# Reading a minibinder interface through its substitutions

The target was a cytoplasmic protein from Lactobacillales: MNNNDIIIRLRYALDIQNTDMIKIFHLGGIEIDEAQLHELLTKQEEGDKRDKKITTHDLEAFMNGLIISQRGEKIGPDLKPIQPTFDINKEDDINNVIMKKLKIAMSYTSDDYMSFLESAGISISKNELSAVLRRPDHRNYKPAGDRYLRNILKGMVIEYRPNDVKKTAKK

The starting design was a 68-residue minibinder: MEFTPEENALMRKFIRMGLGAYDIRAIFRALRAGKITPDEAAELVEERSPDKVEKFRELLREFLEENQ

Structure prediction before any mutation:
Amino acid sequence: MNNNDIIIRLRYALDIQNTDMIKIFHLGGIEIDEAQLHELLTKQEEGDKRDKKITTHDLEAFMNGLIISQRGEKIGPDLKPIQPTFDINKEDDINNVIMKKLKIAMSYTSDDYMSFLESAGISISKNELSAVLRRPDHRNYKPAGDRYLRNILKGMVIEYRPNDVKKTAKK
Amino acid sequence: MEFTPEENALMRKFIRMGLGAYDIRAIFRALRAGKITPDEAAELVEERSPDKVEKFRELLREFLEENQ
């Protein structure tokens, strides 16, 4: 799954307008205009590098902006906003960090994630989901494959866009 | 701040009507913070989805009456 596919799927699931997409990027520290957003939202060709349309850094910046947009800015002891961190250190961690930040932004529980996965036809144990969501230095940490993130996003679409979505065999 | 189960249920209903999850969550945050009134929330809905504003008003009024 390409970095921009995550943005495209989130925008669709949450029905985010273009002006709000630009605001989310800005809240995360990335300035883009409508032309840049339009190009970013164009589906990437199969076989191209994951980060061709958007870097992993800027993808994480978008997720940080989503957290701020949904939960507000946190004010530190110095009376200045506390920015969310950048936690992606390697490619295998991208999906794990995106899932954790999405959970924070939307105030989802682990049960919400289980429900999205079940709606998408994916059965996993609560312990397996917990392994994907824990810190990378935890002994039971498991790198998340595209299967988890893709199907959480699919479950969100099913939940939030029932009139627009015909059940498809996305396998 | 997390939404109550009752708030989540109503938001889910609005989203299934086609009002969009991002917008509805923003409206409910503003309502909860006292930054907008129910009439102002309906004005925001009318701006983007005028065909849905009457149903939005009806359901929000019922919710507020049931949860007082």

The binder initially met the site with three helices. Helix 2 lay against a largely hydrophobic patch formed by target L14, I16, I24, M106 and Y160, bordered by D20 and Q70. Helix 1 reached target E159, Y160 and P162, while helix 3 reached target Q17 and D20.

Every structure and effect on binding described here was computed, not measured. Each mutant was made from, and compared with, the best design up to that point, called the reference. Substitution positions always refer to the binder.

## 1. L to A at position 60

Binder L60, in helix 4, had no stable contact with the target. What alanine did to predicted binding was weaken it greatly. A60 made no lasting contact either, so the interface offered no explanation. The leucine may have supported the binder's own fold.

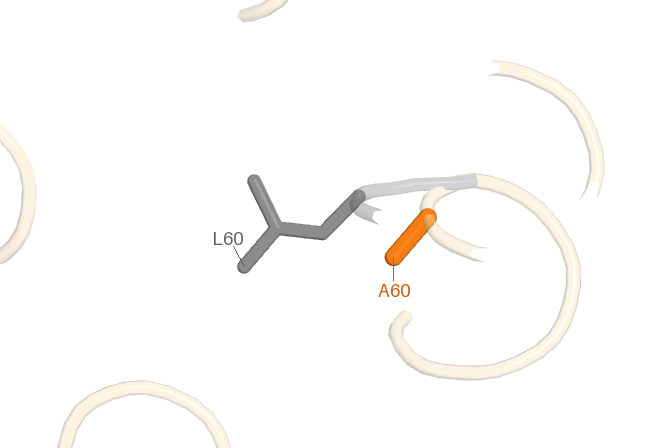
L to A at position 60, with the old binder overlaid on the new pose, the old side chain gray and the new orange; target residues, blue in other close-ups, are too distant to appear. Here and below, any dashes link polar atoms that lie close in one sampled model; a bond that most other predictions lack is treated as absent in the text.

## 2. R to I at position 16

Binder R16, in helix 1, rested against target P162. Here is what isoleucine did: it left predicted affinity about the same. I16 still touched that proline, suggesting that the contact needed only a stretch of hydrocarbon, which both side chains offer. The reference kept arginine.

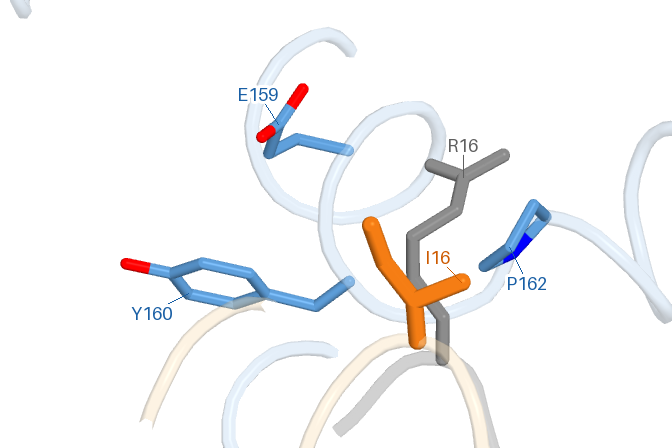
R to I at position 16, with target E159, Y160 and P162.

## 3. Y to K at position 22 and R to Y at position 25

Consider these two substitutions in helix 2. Binder Y22 shared a backbone hydrogen bond with target L14 and nestled among L14, I16, D20 and I24. Binder R25 lay against target M106, hydrogen-bonding to its backbone and to target Q70.

Predicted affinity fell far below the reference, and the mutant could not be placed reliably. Putting lysine's charge in a hydrophobic patch was plausibly costly, but neither substitution was tested alone.

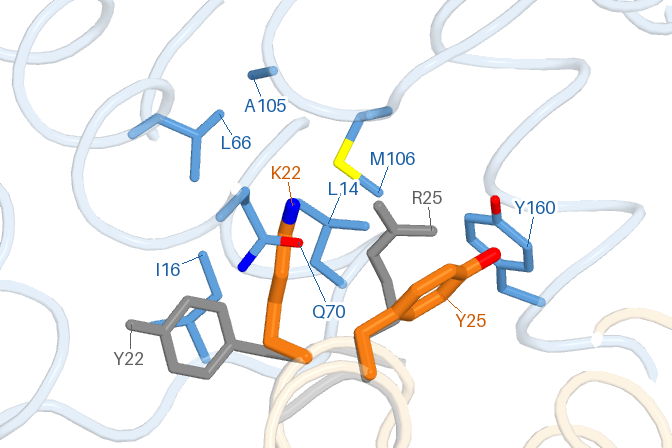
Y to K at position 22 and R to Y at position 25, overlaid on the earlier pose, with target L14, Q70, M106 and Y160.

## 4. A to G at position 21 and Y to N at position 22

Both binder residues hydrogen-bonded to target L14, backbone to backbone, and A21 also touched target L14 and Y160. What the pair did to modelled binding was weaken it severely. No dependable binding arrangement emerged. Both substitutions removed nonpolar surface, and glycine tends to loosen helices, so either could have contributed.

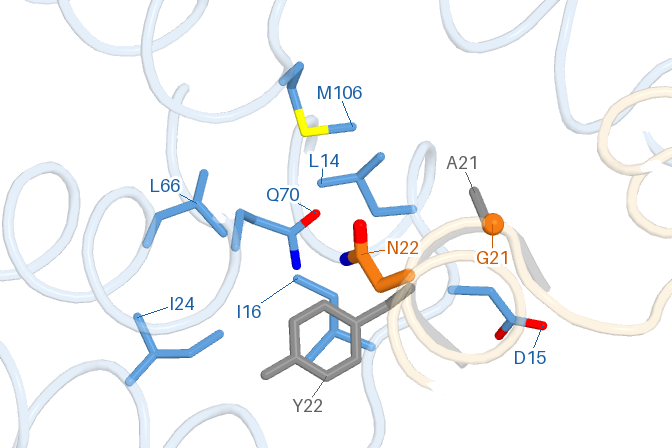
A to G at position 21 and Y to N at position 22, overlaid on the earlier pose, with target L14, I16, I24 and L66.

## 5. R to N at position 29

Binder R29, farther along helix 2, leaned on target Q70. Here is what asparagine did: it raised predicted affinity, and this mutant became the reference.

N29 kept the contact and added a hydrogen bond to the backbone of target Q70. Binder E2, F3 and Y22 gained contacts with target T109, S107 and L66, respectively, although binder R25 lost its hydrogen bond to target Q70. The shorter side chain may have let the binder settle more snugly.

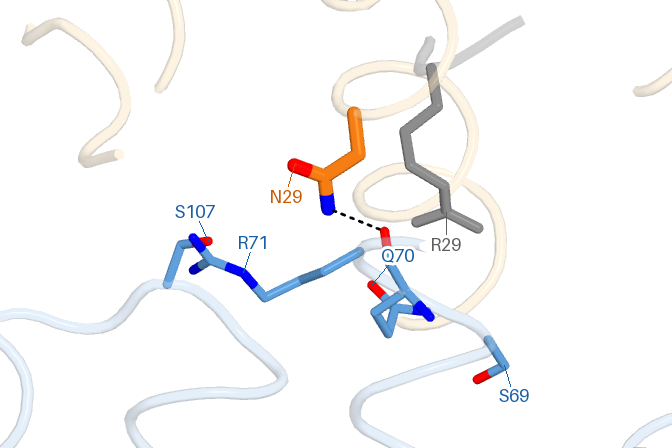
R to N at position 29, with target S69, Q70, R71 and S107.

## 6. N to F at position 29

Consider phenylalanine in place of the asparagine bonded to target Q70. Relative to the reference, computed affinity was sharply lowered. F29 lay against target R71 and G72 instead, and binder E2 and F3 lost their contacts. The ring could not replace the amide's hydrogen bond, and its bulk probably shifted the binder.

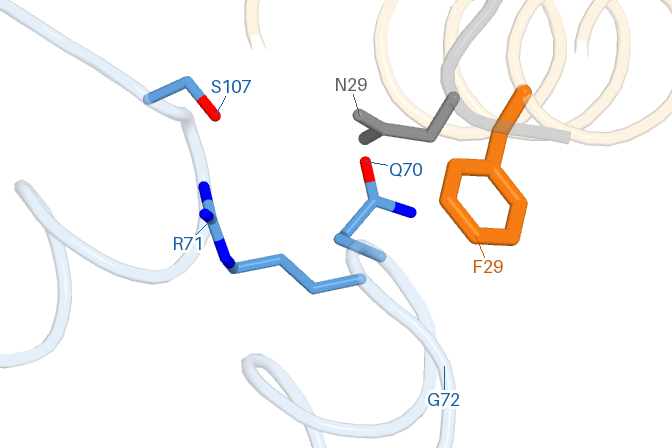
N to F at position 29, with target Q70, R71, G72 and S107.

## 7. F to Y at position 3

Binder F3, in the N-terminal loop, rested on target S107. What tyrosine did to predicted binding was weaken it substantially. Y3 only grazed target M106 and S107, and binder A26 lost a backbone hydrogen bond to target Q70. The added hydroxyl may have fitted poorly here.

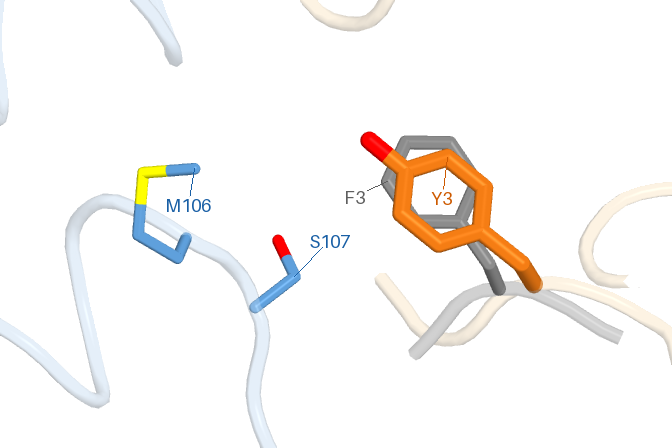
F to Y at position 3, with target M106 and S107.

## 8. N to K at position 29

Binder N29 touched target Q70 and bonded to its backbone. Here is what lysine did: it greatly lowered expected affinity. K29 preserved both interactions, but the contacts that binder E2, F3 and Y22 had gained with asparagine disappeared. Since arginine and phenylalanine also fared worse than asparagine, compact size probably mattered as well as hydrogen bonding.

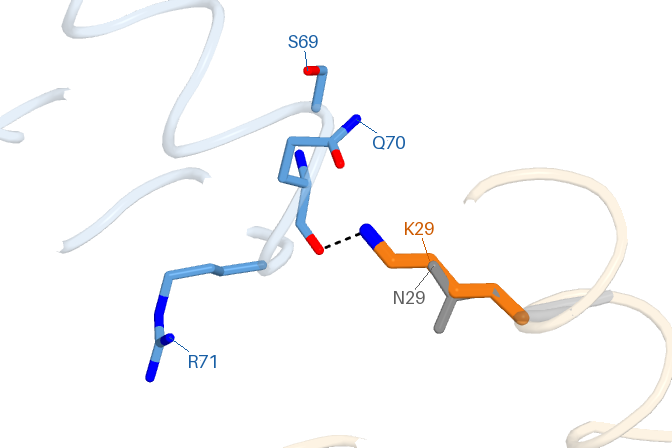
N to K at position 29, with the old binder overlaid on the new pose beside target S69, Q70 and R71.

## 9. Y to L at position 22

Consider leucine in place of binder Y22, which now touched target L14, I16, D20, I24, L66 and Q70 and hydrogen-bonded to S69. Predicted affinity dropped steeply, and the binder's placement became uncertain. Hydrophobicity alone was apparently insufficient, as leucine lacks tyrosine's reach, flat ring and hydroxyl.

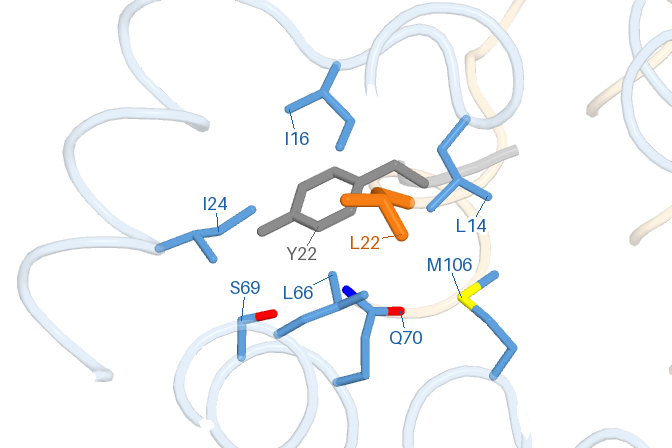
Y to L at position 22, with target L14, I16, I24, L66 and S69.

## 10. Y to W at position 22 and R to M at position 25

Binder Y22 occupied the hydrophobic patch, while R25 touched target M106 and Y108 and bonded to the M106 backbone. What these substitutions did to computed binding was weaken it greatly.

W22 packed broadly but lacked the hydrogen bond to target S69. M25 touched target M106 and Y160 without bonding to the backbone. Either lost bond, or tryptophan's bulk, could have been responsible.

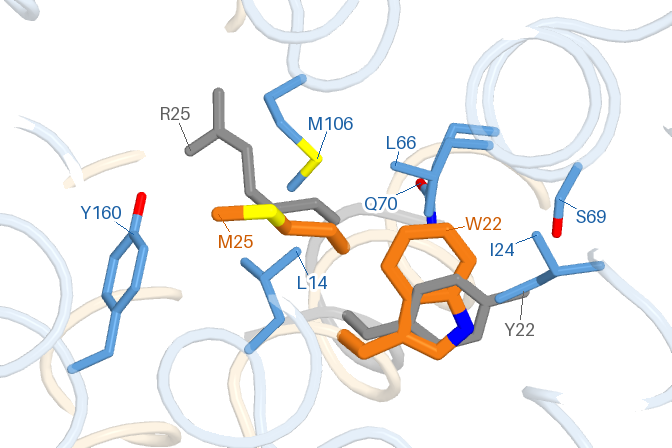
Y to W at position 22 and R to M at position 25, with target L14, S69, M106 and Y160.

## 11. D to K at position 23

Binder D23, in helix 2, sat near another negative charge, target D20. Here is what lysine did: it sharply lowered predicted affinity. K23 formed a salt bridge with target D20, but binder F3, R25 and A26 each lost an interaction. The new pairing may have pulled the binder away from a better overall fit.

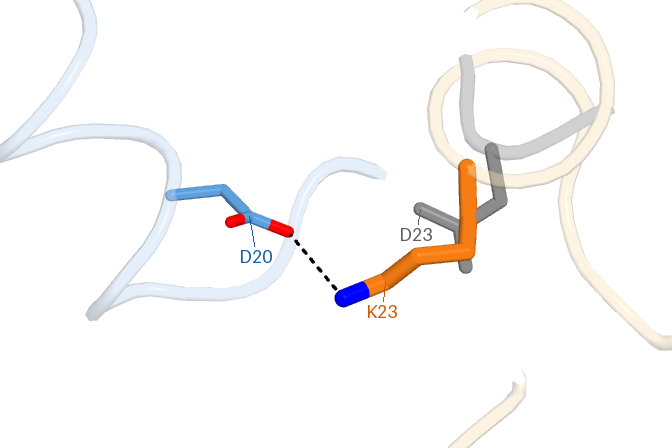
D to K at position 23, with target D20.

## 12. K to P at position 35

Consider proline in place of binder K35, a loop residue that only brushed target G72. Modelled affinity ended up far below the reference. P35 had no persistent target contact, and binder R25 and A26 lost interactions with target Y108 and Q70, respectively. Proline's restricted backbone may have reshaped the loop and disturbed helix 2.

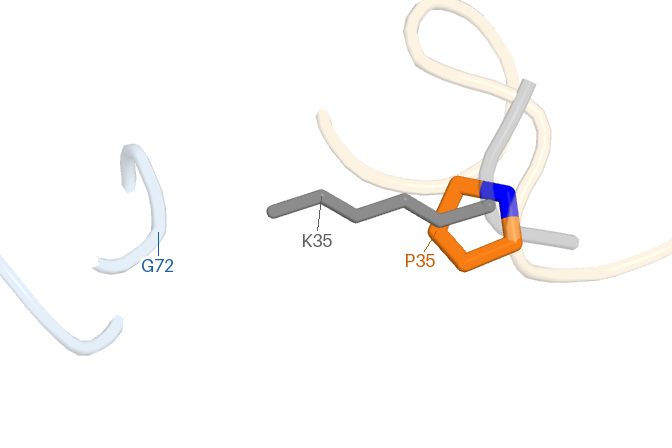
K to P at position 35, with target G72.

## 13. R to L at position 48

Binder R48, in helix 3, lay against target Q17 and formed a salt bridge with target D20. What leucine did to predicted binding was weaken it severely. L48 kept neither interaction, probably because it had neither the length nor the charge for this polar edge.

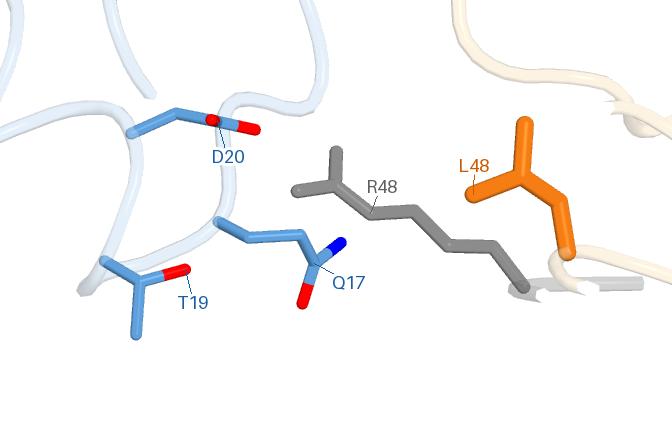
R to L at position 48, with target Q17, T19 and D20.

## 14. N to K at position 8 and I to F at position 15

In helix 1, binder N8 had no stable target contact, while I15 touched target Y160. Here is what the pair did: it raised computed affinity, and both substitutions entered the reference.

K8 just reached target D112, F15 covered target Y160 and P162, and binder R16 gained a backbone hydrogen bond to target N163. Aromatic packing, charge attraction or both may have helped. Binder E2 and F3 lost their contacts, so those were evidently not essential to an improvement.

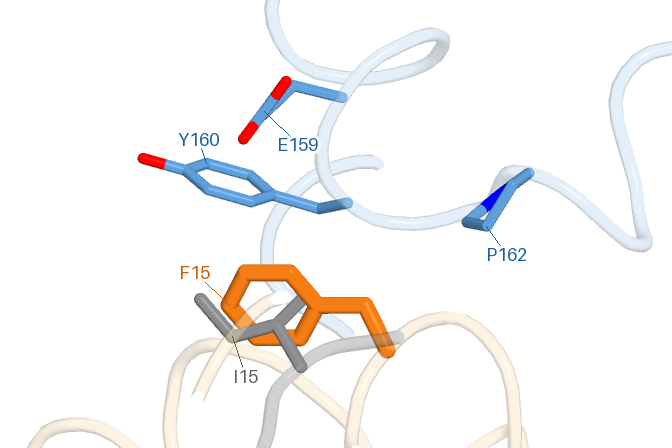
I to F at position 15, with target E159, Y160 and P162.

## 15. M to T at position 17

Consider threonine in place of binder M17, which skimmed target N163 from helix 1. Predicted affinity was neither appreciably raised nor lowered. T17 made the same faint contact, suggesting that this side chain contributed little to the interface. The reference kept methionine.

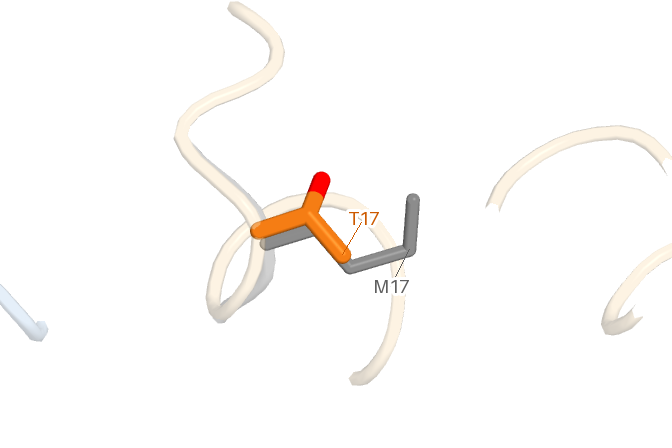
M to T at position 17, with no target residue near enough to be drawn.

## 16. R to A at position 12 and F to V at position 15

Binder R12 formed a salt bridge with target E159, and F15 touched target Y160 and P162. What shortening both did to expected binding was weaken it greatly. A12 scarcely reached target E159, while V15 retained only target Y160. The lost charge pair and the reduced packing were both plausible causes.

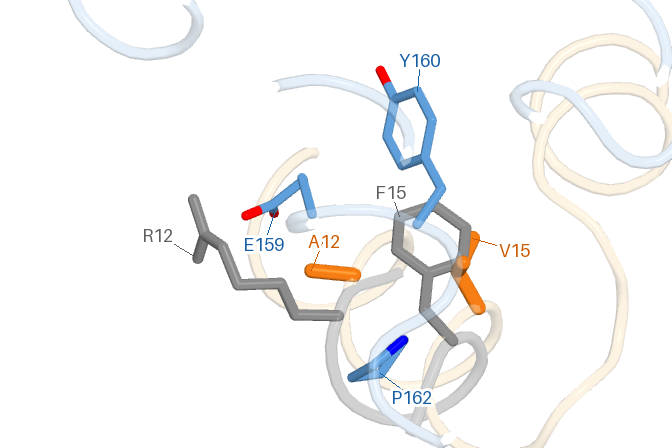
R to A at position 12 and F to V at position 15, with target E159, Y160 and P162.

## 17. R to H at position 25

In this reference, binder R25 lay on target M106 and hydrogen-bonded to its backbone and to target Q70. Here is what histidine did: it raised predicted affinity, giving a new reference.

H25 gave up both bonds and settled against target M106 and Y160. Binder E2, F3 and Y22 regained their contacts with target T109, S107 and L66. A compact, mostly neutral ring may have suited this nonpolar surface better than a long, charged chain. Tyrosine and methionine had been tried here only alongside replacements of binder Y22, so their own effects remained unknown.

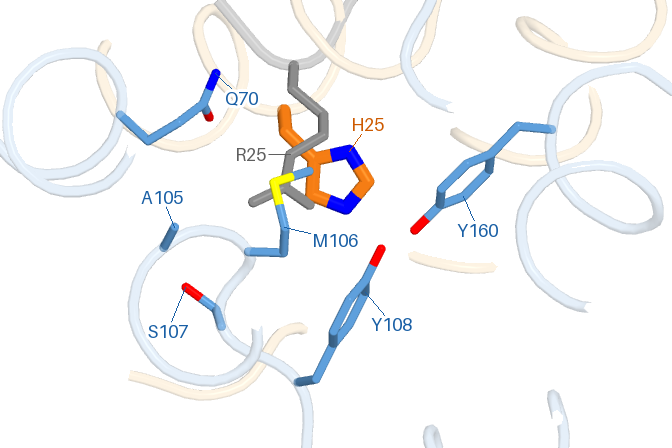
R to H at position 25, with target Q70, M106, Y108 and Y160.

## 18. F to H at position 15

Consider histidine in place of binder F15, which now rested only on target Y160. Relative to the reference, computed affinity was essentially unchanged. H15 kept that contact, suggesting that either flat ring could serve. Phenylalanine stayed in the reference.

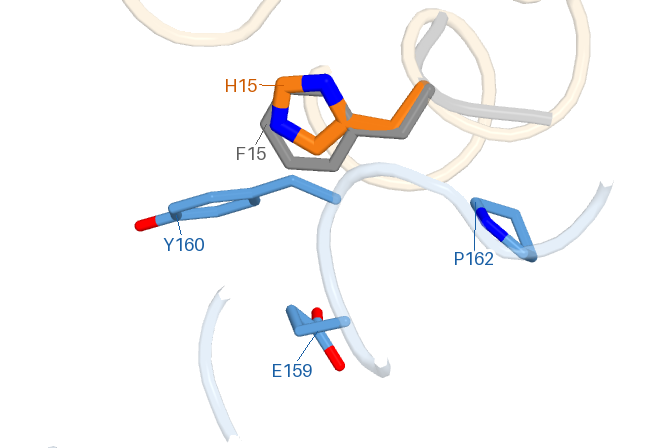
F to H at position 15, with target E159, Y160 and P162.

## 19. Y to S at position 22

Binder Y22 spanned the hydrophobic patch and hydrogen-bonded to target S69. What serine did to predicted binding was weaken it. S22 kept the backbone bonds to target L14 and Q70 and added a hydrogen bond to the L14 backbone, but it lost the S69 bond and packed only against L14. The new bond may have partly offset the missing ring.

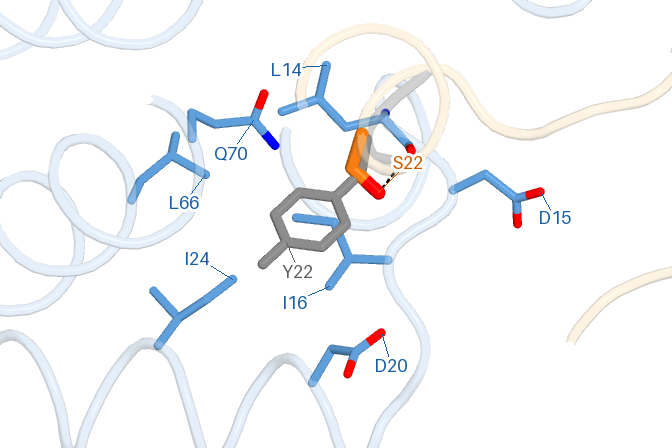
Y to S at position 22, with target L14, I16, I24, L66 and Q70.

## The resulting design

The best design overall was mutant 17: MEFTPEEKALMRKFFRMGLGAYDIHAIFNALRAGKITPDEAAELVEERSPDKVEKFRELLREFLEENQ

It carried N to K at position 8, I to F at position 15, R to H at position 25 and R to N at position 29. Its predicted binding was far better than that of the starting design, and its interface was modelled with confidence.

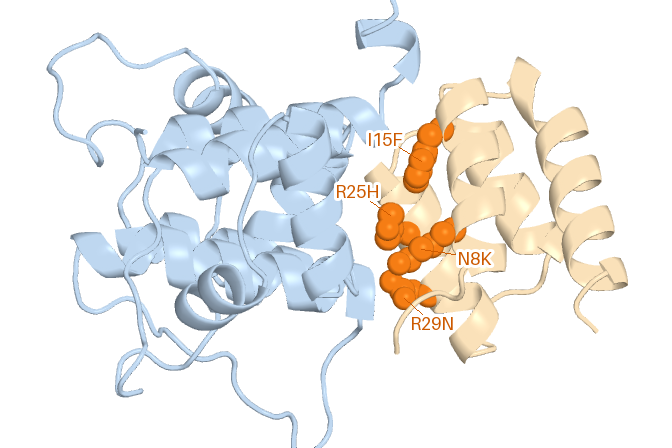
The final complex, with the target pale blue, the binder pale orange and the side chains that differ from the start as orange spheres.

## What this target wants from a binder

The predictions favored an interface centered on binder helix 2. A21 and Y22 bonded to the backbone of target L14, while the tyrosine covered the hydrophobic patch and bonded to target S69. Histidine was preferred to arginine at position 25, against target M106 and Y160. Position 29 did best with a short amide bonded to target Q70.

Around that center, the favored design placed a ring at position 15 against target Y160. It also set basic residues opposite acidic ones: binder K8 and R48 formed salt bridges with target D112 and D20, and binder R12 lay against target E159. Of those basic residues, only R48 was tested alone. Positions 16 and 17 tolerated the substitutions tried.

The predictions argued against replacing binder Y22 or R48, putting long or bulky side chains at position 29, adding a hydroxyl to F3, or reversing the charge at position 23. They also disfavored proline at position 35 and alanine at position 60, where the original residues may have maintained the binder's shape despite having little or no contact with the target.